Q: What is the target?

A: It is a RimJ/RimL family protein N-acetyltransferase from Anaeroplasma, possibly just one domain of it.

Q: Here is the target sequence: MLETKRLIIRRLKKEDTPYVLAILNTDYANQYNITGPINEAIVWKMVEYSLSFVILLKDTNEMIGIVGVEKDYLRYNMKSVSLTYVLNQKYEGNGYMYEALKEIIYDIFTRLERKLISLRIANLNERSINLAKRLGFHYDGMIKMGTRKEDGTIYDDLLFTLTKKDFEENIEL

And here is the starting minibinder: GELTEEEIIENALEDPTPDSPMFRKMIRDFGRENGLDPDDVDVHSPEFRQYLAEMAKFFGFDLAKLLAELQ

Structure prediction before any mutation:
Amino acid sequence: MLETKRLIIRRLKKEDTPYVLAILNTDYANQYNITGPINEAIVWKMVEYSLSFVILLKDTNEMIGIVGVEKDYLRYNMKSVSLTYVLNQKYEGNGYMYEALKEIIYDIFTRLERKLISLRIANLNERSINLAKRLGFHYDGMIKMGTRKEDGTIYDDLLFTLTKKDFEENIEL
Amino acid sequence: GELTEEEIIENALEDPTPDSPMFRKMIRDFGRENGLDPDDVDVHSPEFRQYLAEMAKFFGFDLAKLLAELQ
């Protein structure tokens, strides 16, 4: 369990299912997501087959977002991970995802002993691109036509990386 | 049984092998969903291989590597 000034960050639990579905089965959450809507059975498998965290507000205990720490498919034999994240749209503009990801990134580089974090962000997802830059990620390039959604929409994928060294240098305050 | 936190972290960050806790759990879950004892699950059946393909698609592991190691 991780804790910030305003947030509790913990592993996804089976009991979180209705709140997970409410966040992930929105047009907002699926705008750039290739998997589409999910169901209860998938959430239960996420609990046991994935490293998923939920973001809770301390004051209300309300779930406001979800972060996945996943295998990095761009690299072989590297201690690297990829991040996915979704914030409930009504909590935008408060710095919550930035606050949560700083703590999760620290945990990845320390407790999980990873060396690199990779992001793959749709080229039109300006909010996520700006968040990556604010977190200190380095832009590495673009996979042109990298993703085709089930509805046929095609977008380019931007690649970002953050090394443990980069992260440590960026938290010099 | 349930996977430990360390086993879940390992499964999420590495590809499963036939010996891994993730693979053994996939067998148990497939069996339960299809009314089969885990010992009766044929890991070479088309049905189980389709299940693995769906799991690999959603949870992102190297299916071809796993299938090669099952032979």

Where do they meet?

A: The site includes a target helix bearing Ile42, Lys45, Glu48 and Tyr49, the adjoining Ser50 and Leu51, and patches around Lys71 and Arg111. All structures and binding outcomes here are predicted by computation, not measured. Each mutant is compared with the parent sequence, the best binder design so far.

Q: Is predicted binding gained or reduced with glutamate 14 to alanine and lysine 57 to arginine?

A: Neither; it's about the same. Binder position 14 only grazes target Lys71, and position 57 makes no lasting contact, before or after. The parent sequence stays.

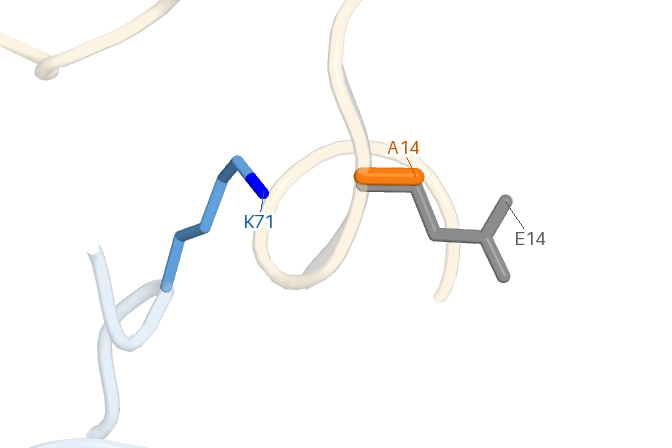
Glutamate 14 to alanine near target Lys71, with the old side chain gray, the new one orange and target residues blue. Only one of the repeated predictions is pictured each time, with dashes for its possible hydrogen bonds; a bond that most other predictions lack is treated as absent in the text.

Q: What is your best estimate for aspartate 15 to tryptophan?

A: It preserves binding, by this estimate, and is not kept. The binder trades a salt bridge with target Lys71 for ring contacts with Lys71 and Tyr73, perhaps an even exchange.

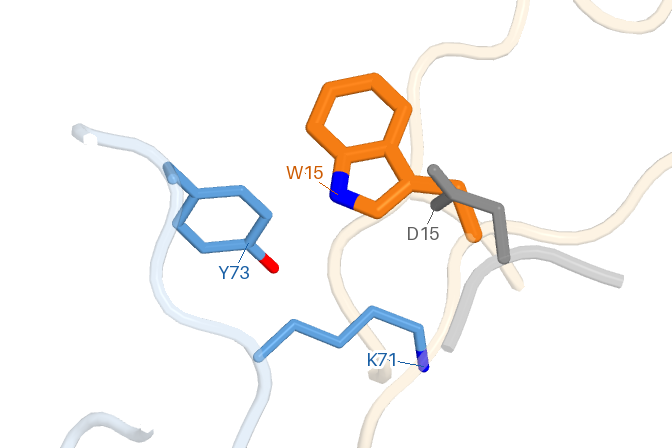
Aspartate 15 to tryptophan, with target Lys71 and Tyr73.

Q: Rank methionine 22 to tyrosine plus phenylalanine 58 to tyrosine against the parent sequence.

A: The mutant is predicted to bind more strongly, and both edits carry forward. Binder Tyr22 rests on target Tyr49 as methionine did, while Tyr58 keeps target Ile42 and also reaches Thr35. Either ring could be responsible.

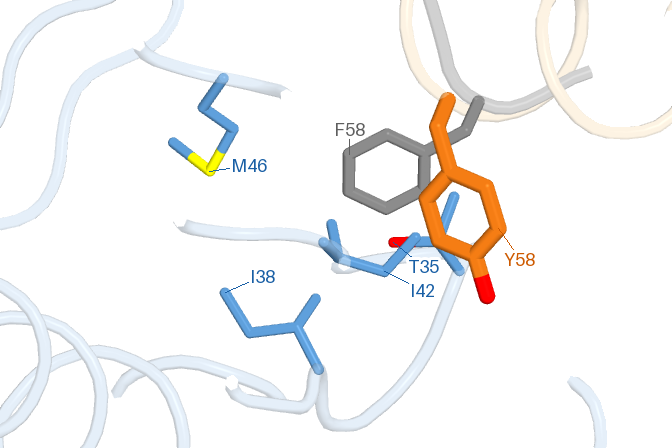
Phenylalanine 58 to tyrosine, with target Thr35, Ile38, Ile42 and Met46.

Q: Does lysine 25 to arginine gain or reduce predicted binding?

A: It reduces it, so lysine stays. Arginine keeps the contacts with target Tyr49 but loses the packing and salt bridge with Glu48, although binder Arg28 picks up that bridge. Positive charge alone seems insufficient here.

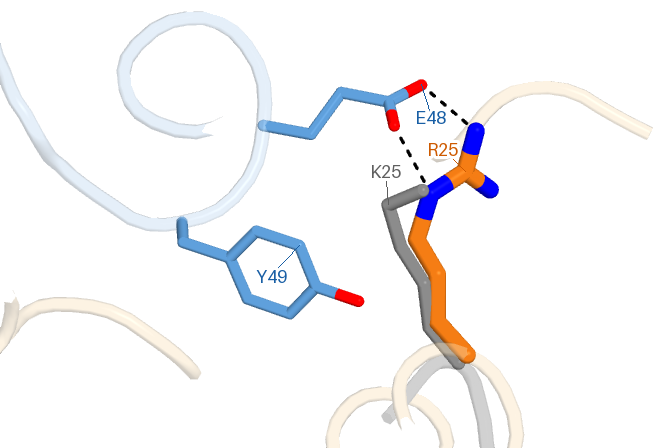
Lysine 25 to arginine, with target Glu48 and Tyr49.

Q: Would you expect alanine 12 to serine with glutamate 33 to glutamine to strengthen, weaken or preserve binding?

A: Weaken it, by this estimate, so neither is kept. Binder Ser12 hydrogen-bonds to the backbone of target Leu51 and Lys71, but neutral Gln33 gives up the salt bridge with target Lys45. That loss may outweigh the new bonds.

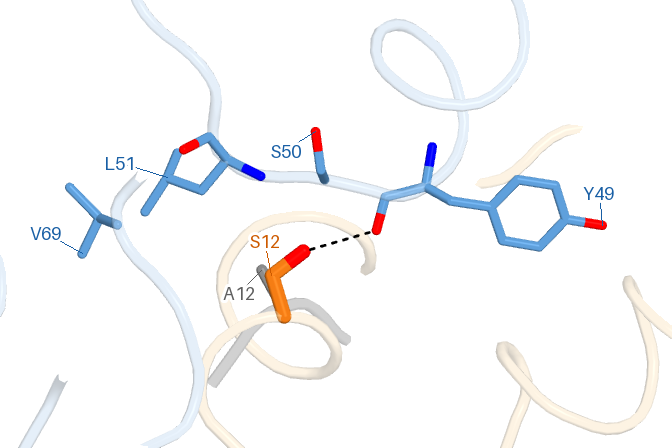
Alanine 12 to serine, with target Tyr49, Ser50, Leu51 and Val69.

Q: Which should bind more strongly, the parent sequence or a mutant taking leucine 3 and isoleucine 8 to phenylalanine?

A: Neither; they look equivalent, and the parent sequence stays. Binder Phe8 spreads across target Arg11 and Glu48 through Leu51, while Phe3 loses leucine's hold on Glu48. The effects may cancel.

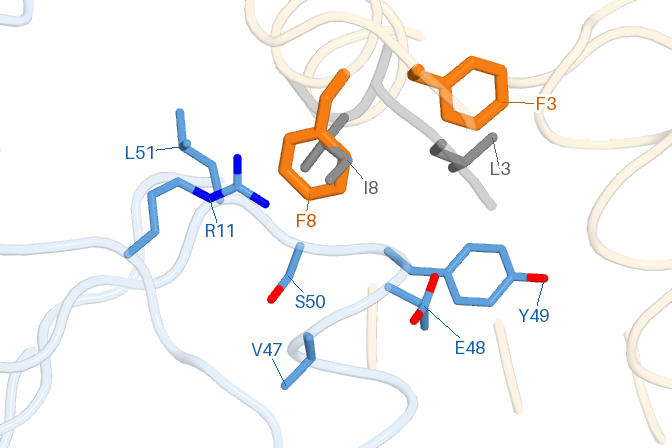
Leucine 3 and isoleucine 8 to phenylalanine, with target Arg11 and Glu48 through Leu51.

Q: Is predicted binding gained or reduced with isoleucine 9 to tyrosine and tyrosine 58 to methionine?

A: Reduced, and both are dropped. Binder Tyr9 adds hydrogen bonds to target Arg114 and the Leu112 backbone, while Met58 keeps Ile42 but loses Thr35. Removing the ring at 58 may be the cost, though neither edit is isolated.

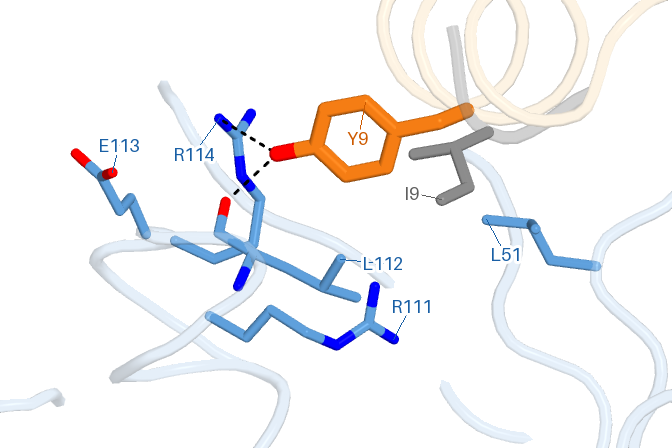
Isoleucine 9 to tyrosine, with target Leu51, Arg111, Leu112 and Arg114.

Q: What is your estimate for alanine 12 to isoleucine?

A: It strengthens binding, by this estimate, and joins the parent sequence. Alanine sat against target Ser50 and Leu51, whereas isoleucine meets Glu70 and Lys71, and binder Glu5 gains contacts with target Leu51 and Arg111. The larger branched side chain probably seats the first helix better.

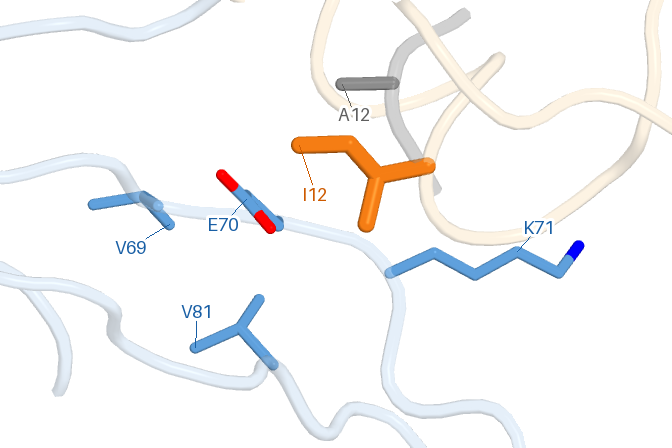
Alanine 12 to isoleucine, with the old binder laid onto the new pose beside target Val69, Glu70, Lys71 and Val81.

Q: How does lysine 25 to leucine rank?

A: The parent sequence is predicted to bind far more strongly and stays. Leucine, like arginine, keeps target Tyr49 but loses Glu48. Both results suggest that lysine's shape and charge together suit that glutamate.

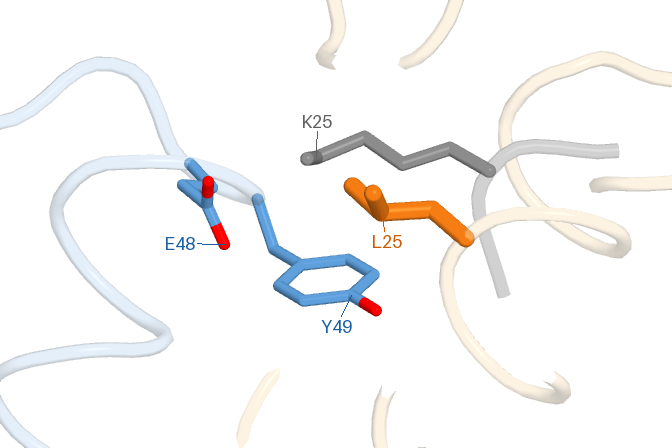
Lysine 25 to leucine, with target Glu48 and Tyr49.

Q: Do glutamate 5 to methionine and glutamate 33 to glutamine gain or reduce predicted binding?

A: They reduce it sharply and are discarded. Binder Glu5 paired with target Arg11 and Arg111, and Glu33 with Lys45. Removing both charges plausibly removes two anchors, but the mutant cannot be placed reliably, so its contacts are unknown.

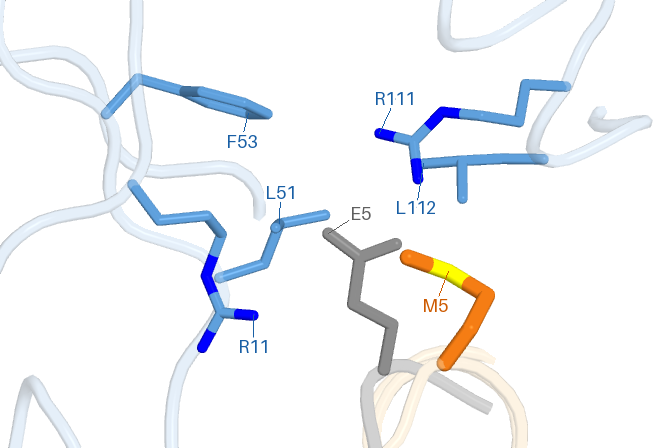
Glutamate 5 to methionine, with target Arg11, Leu51, Arg111 and Leu112.

Q: What would you estimate for leucine 13 to aspartate with glutamate 54 to threonine?

A: Stronger binding, by this estimate, and both carry forward. Binder Leu13 merely leaned on target Arg114, while aspartate forms a salt bridge with it. Position 54 loses only a faint contact with target Ile42, so the charge pair is the likelier cause.

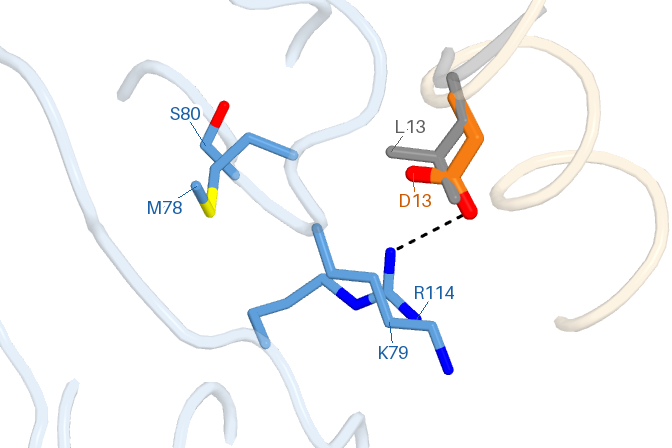
Leucine 13 to aspartate, with target Lys79, Ser80 and Arg114.

Q: Rank glycine 1 to serine against the parent sequence.

A: They look equivalent in the prediction, so glycine stays. Neither residue engages the target from this end of the binder.

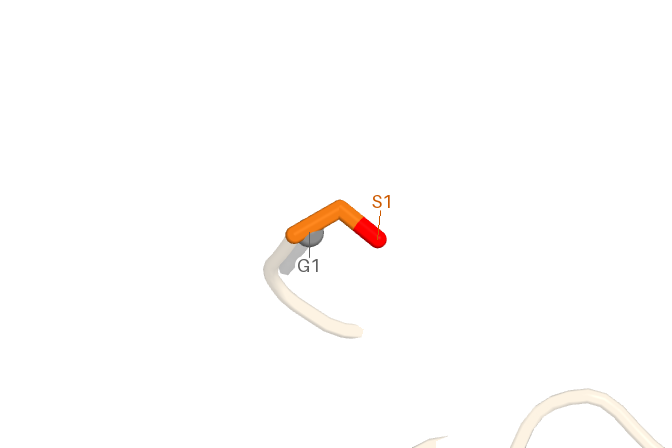
Glycine 1 to serine, with no target residue close enough to draw.

Q: Is predicted binding gained or reduced with tyrosine 58 to asparagine and phenylalanine 61 to tryptophan?

A: Greatly reduced, and neither is kept. Binder Asn58 still touches target Ile42, and Trp61 turns a faint contact with target Tyr73 into a backbone hydrogen bond. These contacts don't explain the drop, though small, polar asparagine may cover isoleucine poorly.

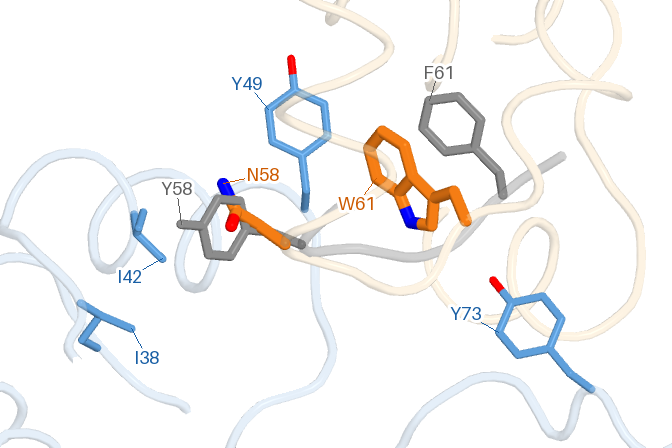
Tyrosine 58 to asparagine and phenylalanine 61 to tryptophan, with target Ile38, Ile42, Tyr49 and Tyr73.

Q: Would you expect isoleucine 12 to alanine with tyrosine 58 to phenylalanine to strengthen, weaken or preserve binding?

A: Weaken it, by this estimate, so the parent sequence stays. Binder Phe58 covers target Ile38 and Ile42, but Ala12 loses the packing against Glu70 and Lys71, and binder Asp13 loses its bridge to target Arg114. This fits isoleucine's earlier advantage, though phenylalanine may contribute.

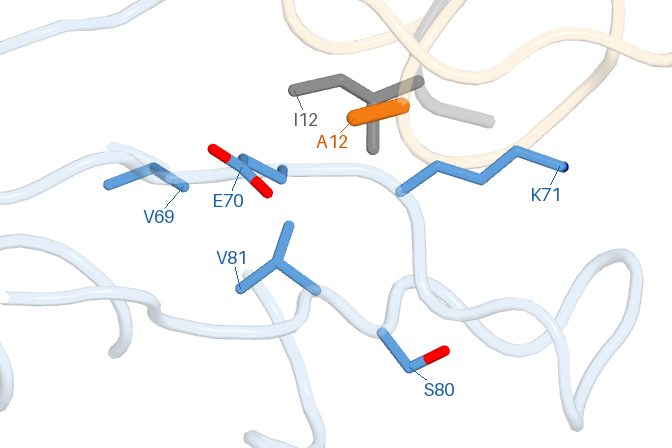
Isoleucine 12 to alanine, with target Val69, Glu70, Lys71 and Val81.

Q: How do isoleucine 8 to valine and methionine 55 to glutamine rank together?

A: The parent sequence is predicted to bind far more strongly and stays. Binder Val8 keeps isoleucine's partners, target Tyr49 through Leu51. Gln55 only brushes target Lys45 and Tyr49, where methionine lay snugly, so lost nonpolar packing is the likelier problem.

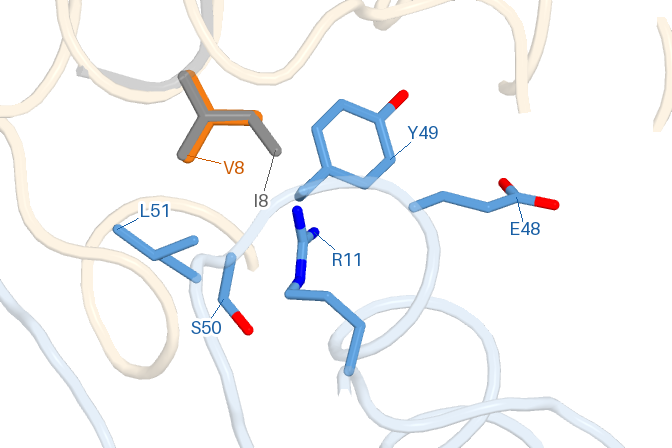
Isoleucine 8 to valine, with target Arg11, Tyr49, Ser50 and Leu51.

Q: Do glutamate 33 to leucine and phenylalanine 59 to glutamine gain or reduce predicted binding?

A: They reduce it greatly and are dropped. Binder Leu33 cannot form the salt bridge with target Lys45, and Gln59 touches only Tyr49, where phenylalanine covered Lys45, Met46 and Ser50. Either loss could matter.

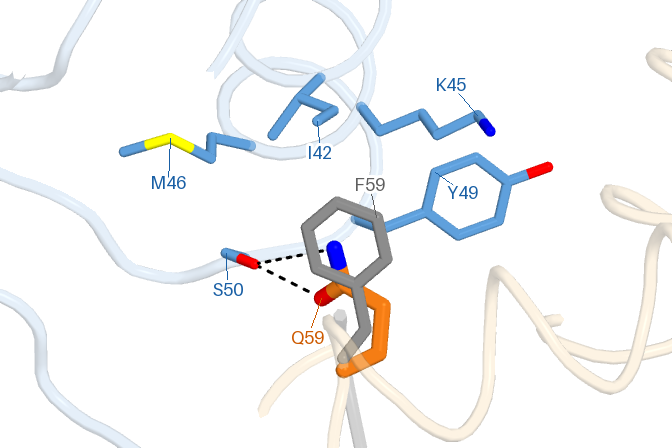
Phenylalanine 59 to glutamine, with target Lys45, Met46, Tyr49 and Ser50.

Q: What is your estimate for glutamate 14 to glycine with aspartate 19 to glutamate?

A: They strengthen binding, by this estimate, and both carry forward. Binder Gly14 makes a backbone hydrogen bond with target Lys71, which glutamate and alanine only grazed, while position 19 stays out of contact. Glycine's flexibility may let the loop settle closer.

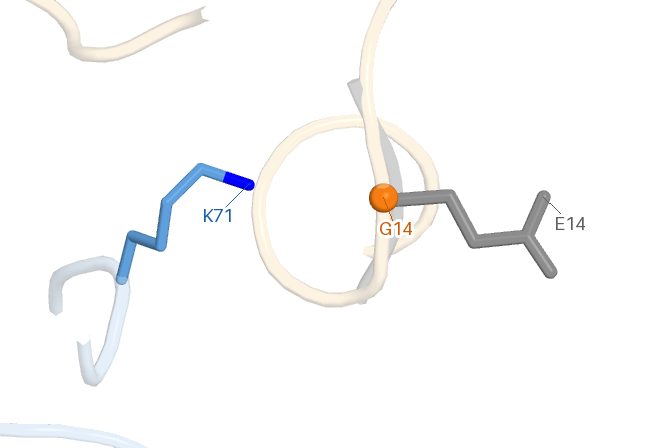
Glutamate 14 to glycine, with target Lys71.

Q: Rank isoleucine 9 to phenylalanine plus tyrosine 22 to tryptophan against the parent sequence.

A: The parent sequence is predicted to bind more strongly and stays. Binder Trp22 keeps tyrosine's contacts with target Tyr49, and Phe9 reaches beyond Leu51 to Leu112 and Arg114. However, binder Ile8 and Ile12 lose Leu51, so the added bulk may displace the first helix.

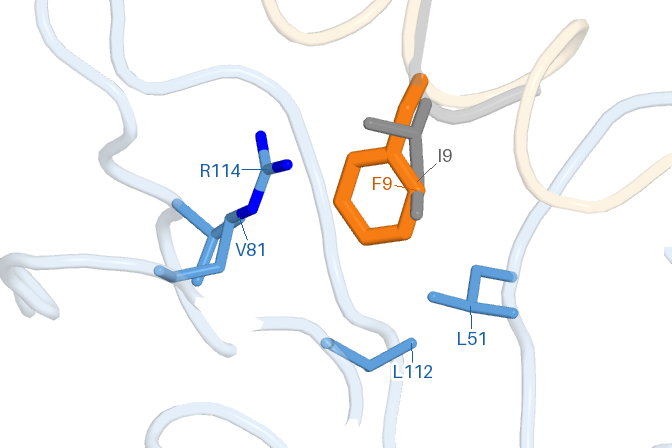
Isoleucine 9 to phenylalanine, with target Leu51, Val81, Leu112 and Arg114.

Q: Which design is best overall?

A: It is the parent sequence as it now stands: GELTEEEIIENIDGDPTPESPYFRKMIRDFGRENGLDPDDVDVHSPEFRQYLATMAKYFGFDLAKLLAELQ

It carries Ile12, Asp13, Gly14, Glu19, Tyr22, Thr54 and Tyr58. It is predicted to bind far better than the starting design, with a confidently modelled interface.

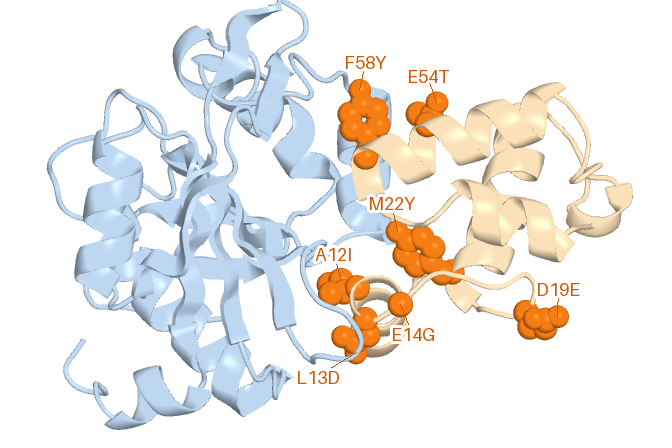
The final complex, with the target pale blue, the binder pale orange and side chains that differ from the start as orange spheres.

Q: What does this target want from a binder?

A: The predictions favor nonpolar packing bordered by matched charges. Binder Tyr22, Met26, Met55 and Phe59 gather around target Tyr49, and Tyr58 covers Ile42. Isoleucines at binder positions 8, 9 and 12 meet target Leu51, and glycine suits the loop beside Lys71. Binder Lys25 pairs with target Glu48, while acidic binder residues answer the target's positive charges: Glu5 for Arg11 and Arg111, Asp13 for Arg114, and Glu33 for Lys45.

The clearest single-edit lessons are to keep lysine at binder position 25 and prefer isoleucine to alanine at 12. Less certainly, because those edits come in pairs, the predictions disfavor neutralizing Glu5 or Glu33, putting polar amides at 55, 58 or 59, and placing an aromatic ring at 9.